# Nanobody replacements against ribosomal protein uL18

This site on the large ribosomal subunit protein uL18 from Candidatus Berkelbacteria poses a mixed chemical problem. Its strands expose aromatic rings close to charged and polar groups, so a binder has to cover nonpolar surface without stranding groups that need water or a hydrogen-bond partner. The binder here is a nanobody, numbered sequentially along its chain. All structures and effects described come from computation, with no experimental measurement.

Target sequence: MTALERRMRIKTKLRHTVVGDAKRPRLTVFRSLNQVYAQLIDDATGKTLVAANSLKSSGSLSLKAKAVGTEIAKLAKDAKISTAVFDRAGFAYSGAVKALCEAAREAGLKI

Starting nanobody: EVQLVESGGGVVQPGGSLRLSCVASRISISNRWMAWYRQTPGNQRDWLATILTDGSTDYADSVKGRFTVSRDNAKNTVYLQMNSLRPEDTALYYCRDLSGNYWGQGTLVTVSS

Predicted starting complex, target first:
């Protein structure tokens, strides 16, 4: 390993993990530059129960977040999931993350 | 425990290419949304690319057209093909499981003449 490689190496931090299960799955959110993603995860099995994203949507990030939040709640209802525990995945609870979560609540997902 | 192991980093001249690999263990990537990030010293990890379970992809503007993310579910491996490399692409590159929120340890890419 060169001196440059050594200087560039940064150790992965251990972080707190919100845990969900099949009855109250973990709602996790990811935001890229222009896209929003959401999943409901059963951590006991490691399976994604439902998922939604904004890849085929247009408009502002906030509008995309609201649409994804509404869609994930609809998918949850269809899968007989009524509650979730929120995992902001290192993002502040503001902006698009907040808009997604509020839209999911408005659409009937108890978070 | 879940592990993600990146490889394929190295030293390359500007304009060159590298292909990074991320091999997962203790999970199947076929059910996971996977992503690549990079990090320079003193900065936060920058998102580069995402690949979904259906093969859909998303890229940061800075790498779109130059980098291609792909997956081979049979080998439980995610790839990042990096073309037209520039000195500003010098960074530690990380694979991330977006579904389980796991990170690899990173592989170093150095682009210099």
């Amino acid at each position: 390993m060169t001196a440059l490689e050594r200087r560039m190496r940064i150790k992965t931090k251990l972080r707190h993990t919100v845990v969900g299960d099949a009855k109250r799955p973990r709602l996790t959110v990811f935001r890229s530059l222009n896209q929003v993603y959401a999943q409901l995860i059963d951590d006991a099995t490691g399976k994604t129960l439902v998922a939604a994203n904004s890849l085929k949507s247009s408009g502002s990030l906030s509008l995309k977040a609201k649409a994804v939040g509404t869609e994930i709640a609809k998918l949850a209802k269809d899968a007989k999931i009524s509650t979730a525990v929120f995992d902001r995945a290192g993002f502040a609870y503001s902006g698009a993350v907040k808009a997604l979560c509020e839209a999911a609540r408005e659409a009937g997902l108890k978070i | 425990e879940v592990q993600l192991v990146e490889s394929g980093g190295g030293v390359v001249q500007p304009g060159g290419s590298l292909r990074l690999s991320c091999v997962a263990s203790r999970i199947s990537i076929s059910n996971r949304w996977m992503a690549w990030y990079r990090q320079t010293p003193g900065n936060q990890r920058d998102w580069l690319a995402t690949i979904l379970t259906d093969g859909s992809t998303d890229y940061a503007d800075s790498v779109k057209g130059r980098f291609t993310v792909s997956r081979d579910n049979a080998k439980n491996t995610v790839y990042l093909q990096m073309n037209s490399l520039r000195p500003e692409d010098t960074a530690l590159y990380y694979c991330r499981d977006l579904s389980g929120n796991y990170w690899g340890q990173g592989t170093l890419v150095t682009v210099s003449s």

Each mutant is made from the working design, the best so far, and compared with it.

## G100D

G100D, in CDR3, is expected to help. Glycine only grazes the target's Arg26, whereas aspartate forms a salt bridge with this strand residue. The new charge pairing probably outweighs the nearness of the target's like-charged Asp43. The binder shifts, and its Ser99 loses a hydrogen bond to target Gln39. Asp100 enters the working design.

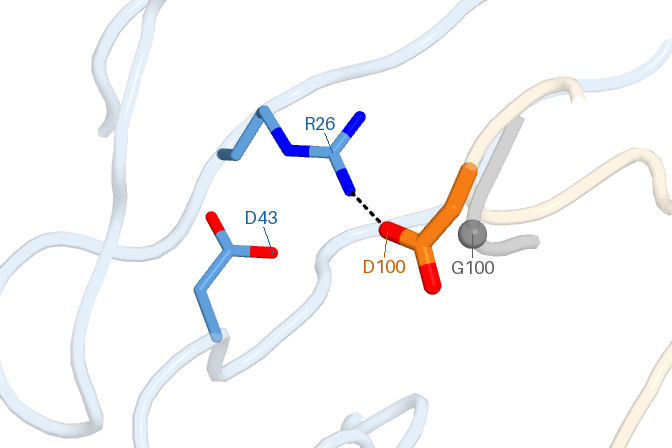
G100D beside target Arg26 and Asp43, with the old side chain gray, the new one orange and target residues blue. Here and below, any dashes link polar atoms that lie close in one sampled model; the text counts only contacts that most of the models share.

## D58E

The CDR2 mutant D58E is expected to be a stronger binder. Both acids hydrogen-bond to the target's Ser32 and Tyr37 and lie against Leu55. The longer glutamate also rests on target Gln35, and binder Asp100 gains a hydrogen bond to target His16. Extra reach may let the carboxylate settle more comfortably. Glu58 is carried forward.

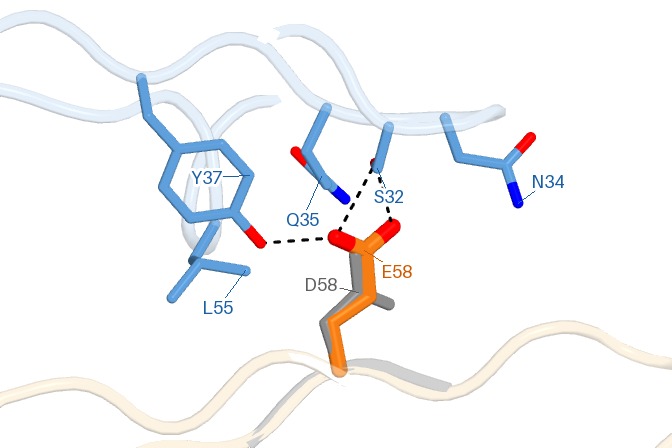
D58E near target Ser32, Gln35 and Tyr37, with the old binder laid onto the new pose.

## E58A

E58A is expected to hurt badly. A methyl group cannot accept hydrogen bonds from the target's Ser32 and Tyr37, and the model no longer places the binder with confidence. These bonds appear to be an important anchor, and Glu58 stays.

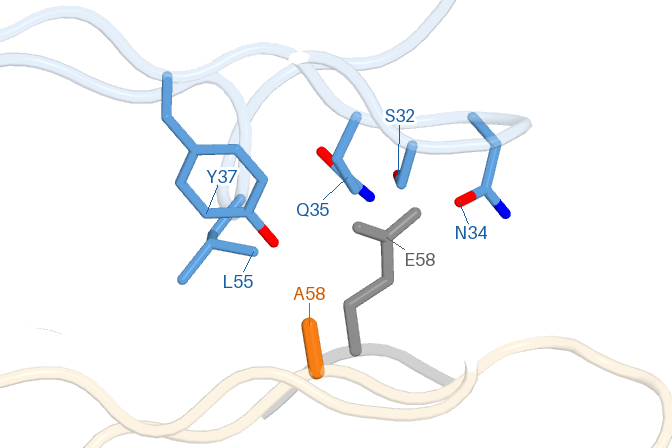
E58A near target Ser32, Gln35 and Tyr37.

## E58F+Y102E

With E58F+Y102E, the nanobody is expected to be a much weaker binder, and no reliable pose emerges. Phenylalanine cannot reproduce the hydrogen bonds of Glu58, while the CDR3 replacement removes the ring lying against Arg15 on a target helix. Either loss could contribute, and neither replacement is kept.

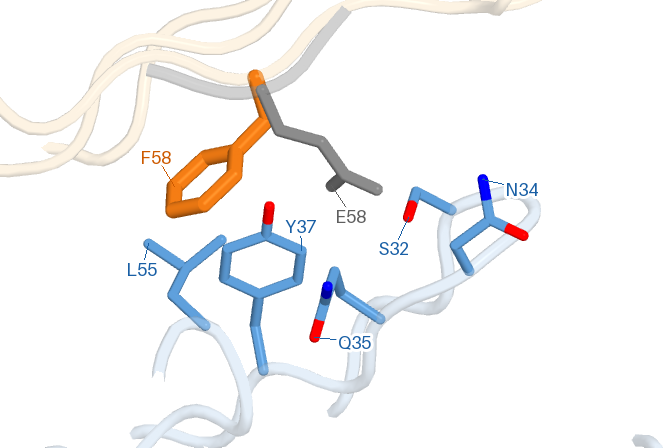
E58F near target Ser32 and Tyr37, with the mutant laid onto the earlier pose.

## W33L+E58T

W33L+E58T is expected to hurt severely, leaving the binding mode uncertain. Trp33 in CDR1 spreads over the target's Tyr37, Ala38, Gln39 and Ala51, a broad patch for leucine to cover. Threonine at 58 can hydrogen-bond but is short and uncharged. The two effects cannot be separated, and the pair is dropped.

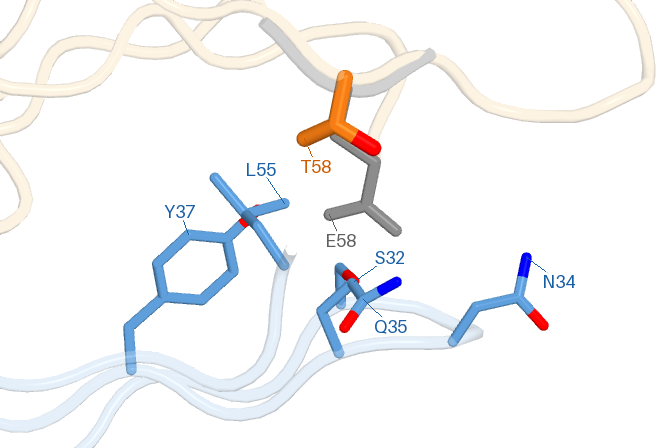
E58T near target Ser32 and Tyr37, with the mutant laid onto the earlier pose.

## S99T+Y102H

The CDR3 pair S99T+Y102H is expected to give a weaker binder. Thr99 keeps serine's backbone hydrogen bond to target Arg26 and adds contact with target Ile41. His102, however, finds no stable partner where tyrosine lies against target Arg15. That loss may outweigh the gain, though neither replacement is tested alone. Both are set aside.

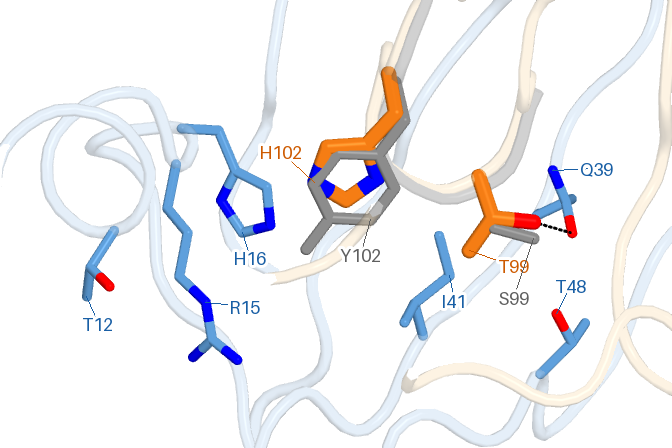
S99T+Y102H near target Arg15, Gln39 and Ile41.

## T50Q

For T50Q, in CDR2, the expectation is a much weaker binder. Threonine sits against the target's Tyr37, and with glutamine the complex has no dependable pose. A long side chain ending in a polar amide may be hard to accommodate beside this aromatic surface. The working design is unchanged.

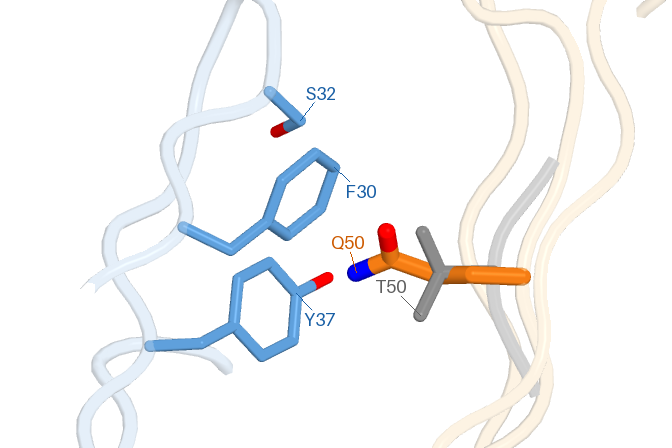
T50Q near target Phe30 and Tyr37, with the mutant laid onto the earlier pose.

## T50L+N101H

T50L+N101H is expected to be a much stronger binder. Leu50 retains the contact with target Tyr37 and also reaches Phe30, putting a nonpolar side chain against both rings. In CDR3, Asn101 makes a backbone hydrogen bond to target Arg15, while His101 instead hydrogen-bonds to Asp87 and nestles against the target's Asp87 and Ala89. Binder Leu52 loses touch with target Leu55. Both replacements plausibly contribute, and they join the working design together.

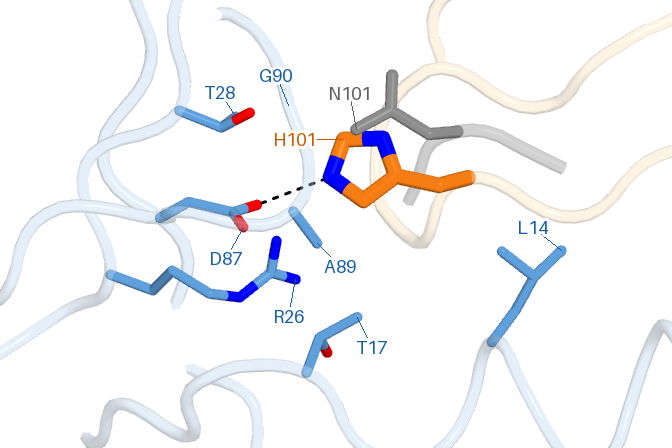
N101H near target Asp87, Ala89 and Gly90.

## E58D

Returning to aspartate with E58D is expected to make little difference. The hydrogen bonds to target Ser32 and Tyr37 survive, and packing moves from Gln35 to Tyr37. Binder His101 trades packing on target Asp87 for His16. In this background the carboxylate seems to matter more than its reach. Glu58 remains.

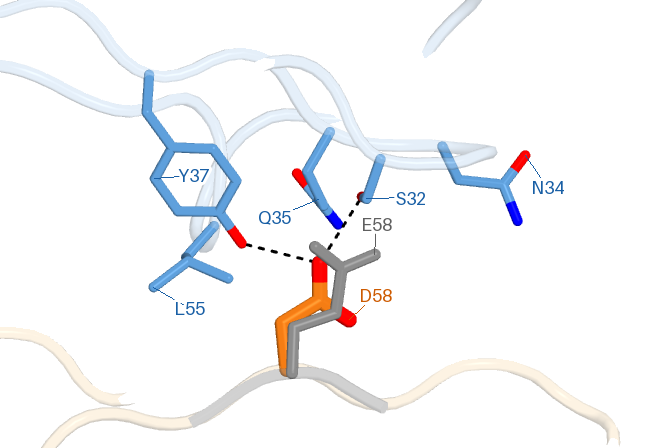
E58D near target Ser32, Gln35 and Tyr37.

## T57E+L98W

T57E+L98W is expected to hurt considerably. Thr57 in CDR2 only brushes target Leu55, and glutamate makes no lasting contact. In CDR3, Leu98 rests on target Phe30, while tryptophan also reaches Ala89 and Phe91 and makes a backbone hydrogen bond to Gln39. Binder His101 stops packing on target Asp87. The mostly richer contacts do not explain the outcome, and the pair is rejected.

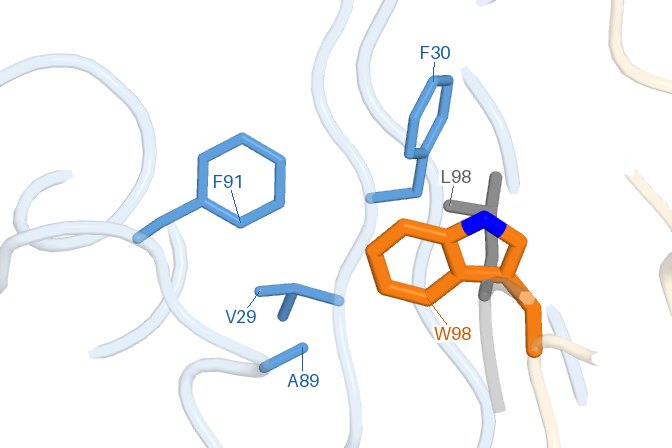
L98W near target Phe30, Ala89 and Phe91.

## L98T

On its own, L98T is expected to give a weaker binder. Threonine still touches the target's Phe30, but it is smaller and more polar, so it probably covers the ring less well. Leu98 is retained.

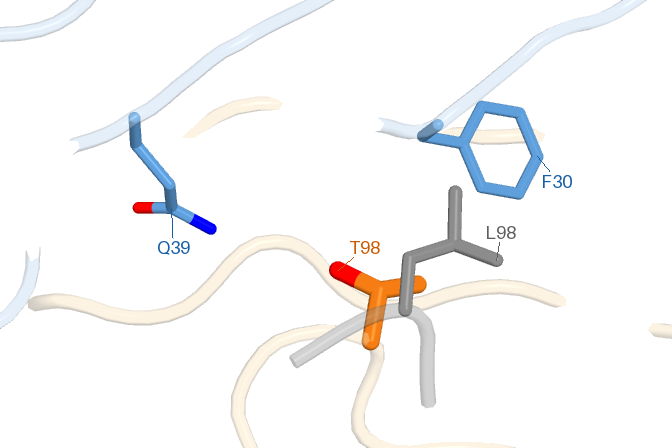
L98T near target Phe30 and Gln39.

## N31D+E58Y

A much weaker binder is expected from N31D+E58Y. Asn31 in CDR1 hydrogen-bonds to the backbone of target Gly46, whereas aspartate, lacking the amide donor, only skims that region. Tyr58 lies against target Leu55 but loses the bonds to Ser32 and Tyr37. The pose shifts, and binder Leu52 and His101 lose packing on target Tyr37 and Asp87, respectively. Both polar losses may matter, and the mutant is discarded.

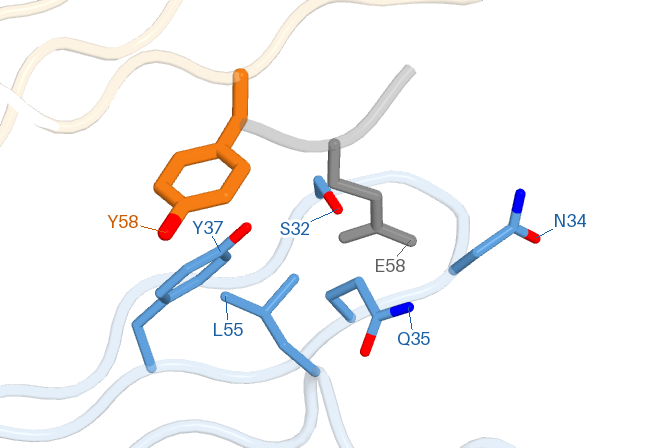
E58Y near target Ser32, Tyr37 and Leu55.

## D100G

The reversion D100G is expected to hurt. The salt bridge to target Arg26 disappears and the binder moves. Its Ser99 regains the bond to target Gln39, but His101 and Tyr102 no longer pack on target Asp87 and Arg15. The salt bridge may therefore help position neighboring CDR3 residues, and Asp100 stays.

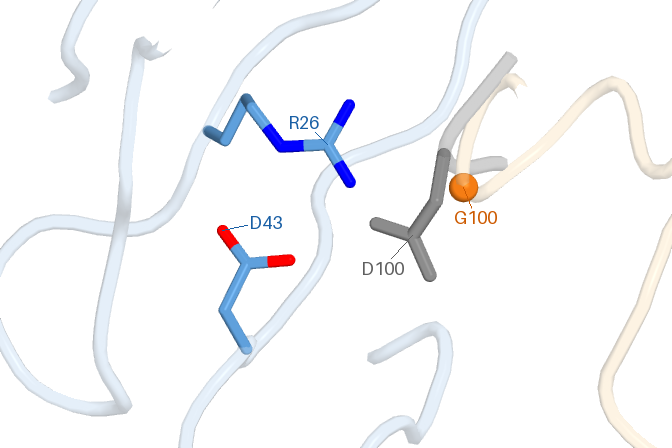
D100G beside target Arg26 and Asp43.

## E58G

E58G is expected to be a weaker binder. Without a side chain, position 58 has no persistent hold on the target. The pose shifts, and binder His101 packs on target His16 in place of Asp87. The contacts do not explain why glycine costs less here than alanine does in the earlier background. Glu58 is kept.

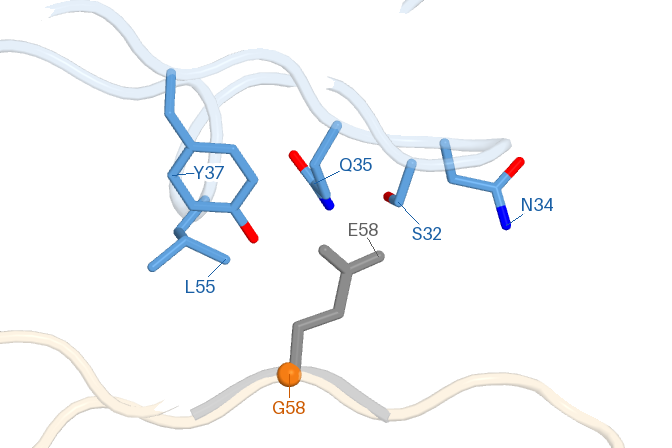
E58G near target Ser32, Gln35 and Tyr37.

## L98R

L98R is expected to hurt greatly. Arginine still lies on target Phe30, but the binder loses the Asp100 salt bridge to target Arg26 and the Tyr102 contact with target Arg15. Binder Arg32 and Ser99 pick up contacts with target Gly46 and Ile41, apparently too little to compensate. The long, charged side chain may unsettle CDR3, so leucine stays.

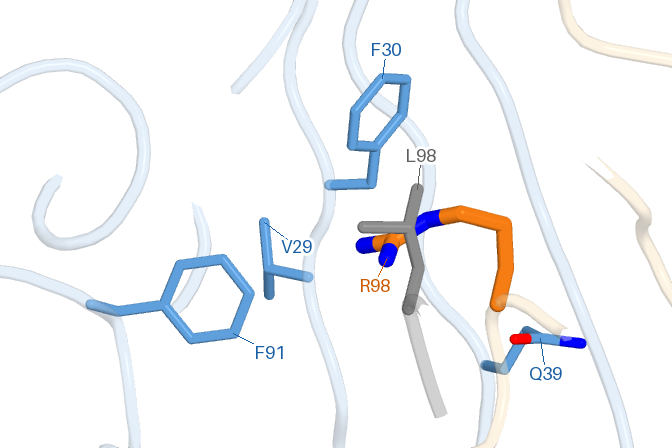
L98R near target Phe30, Gln39 and Phe91.

## L52V+D100N

The mutant L52V+D100N is expected to be a far weaker binder. Valine in CDR2 preserves leucine's contact with target Tyr37, while Asn100 reduces the salt bridge with target Arg26 to a hydrogen bond. As with Gly100, the pose shifts, Ser99 bonds to target Gln39, and His101 and Tyr102 lose packing. This resemblance points to the missing charge, although valine may share the cost. Neither is adopted.

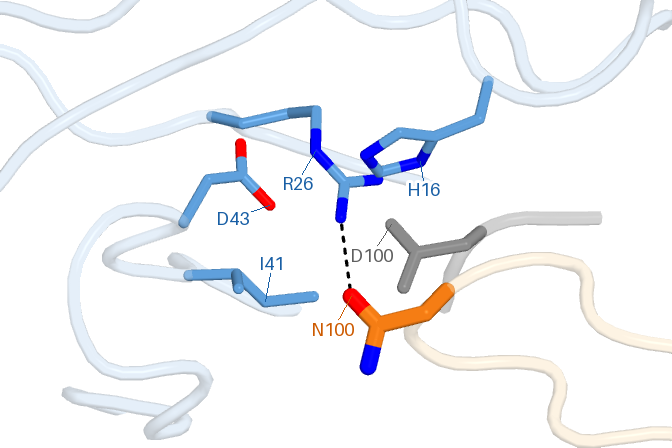
D100N near target Arg26, Ile41 and Asp43.

## E58L+D100Y

E58L+D100Y is expected to hurt heavily, and the binder cannot be placed reliably. The pair removes both the carboxylate that bonds to target Ser32 and Tyr37 and the one that pairs with target Arg26. Larger uncharged groups seem unable to stand in for them, and the working design stands.

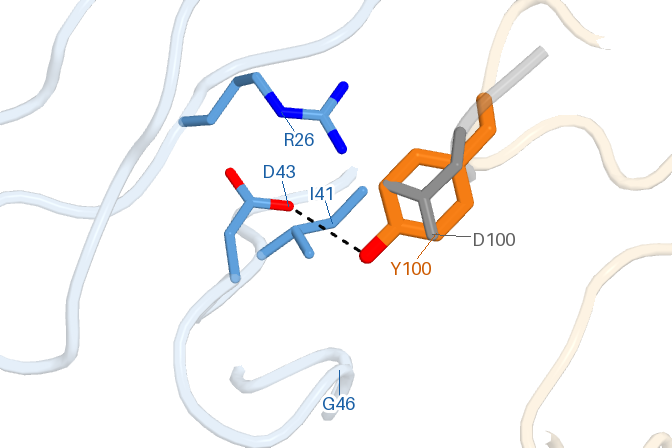
D100Y near target Arg26, Ile41 and Asp43.

## The resulting design

The best design carries T50L+D58E+G100D+N101H. It is expected to be a much stronger binder than the starting nanobody, and its interface is modelled with confidence.

Final nanobody: EVQLVESGGGVVQPGGSLRLSCVASRISISNRWMAWYRQTPGNQRDWLALILTDGSTEYADSVKGRFTVSRDNAKNTVYLQMNSLRPEDTALYYCRDLSDHYWGQGTLVTVSS

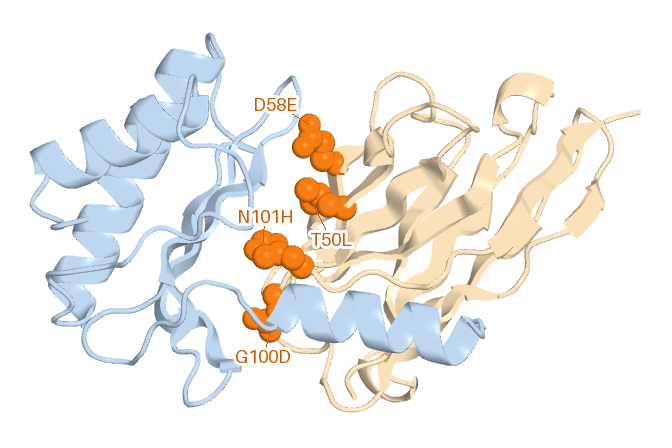
The whole final complex, with the target pale blue, the binder pale orange and side chains that differ from the start as orange spheres.

## What the target wants

The predictions favor a nonpolar center flanked by acidic anchors. Binder position 58 needs a carboxylate for target Ser32 and Tyr37, with glutamate and aspartate about equal in the final background. Position 100 favors aspartate against target Arg26, despite nearby Asp43.

Between them, leucines at 50 and 98 cover target Phe30, and Leu50 also meets Tyr37. Binder Trp33, Trp47 and Leu52 extend this nonpolar layer. At the edges, the modelled interface pairs binder His101 with target Asp87, Tyr102 with Arg15, and Asn31 with the Gly46 backbone, though these positions are only changed in combination.

The predictions argue against removing either acid, placing glutamine at 50, or putting threonine or arginine at 98. They also caution against bulk for its own sake, since the mutant carrying Trp98 touches more of the target at that position yet is expected to be a much weaker binder.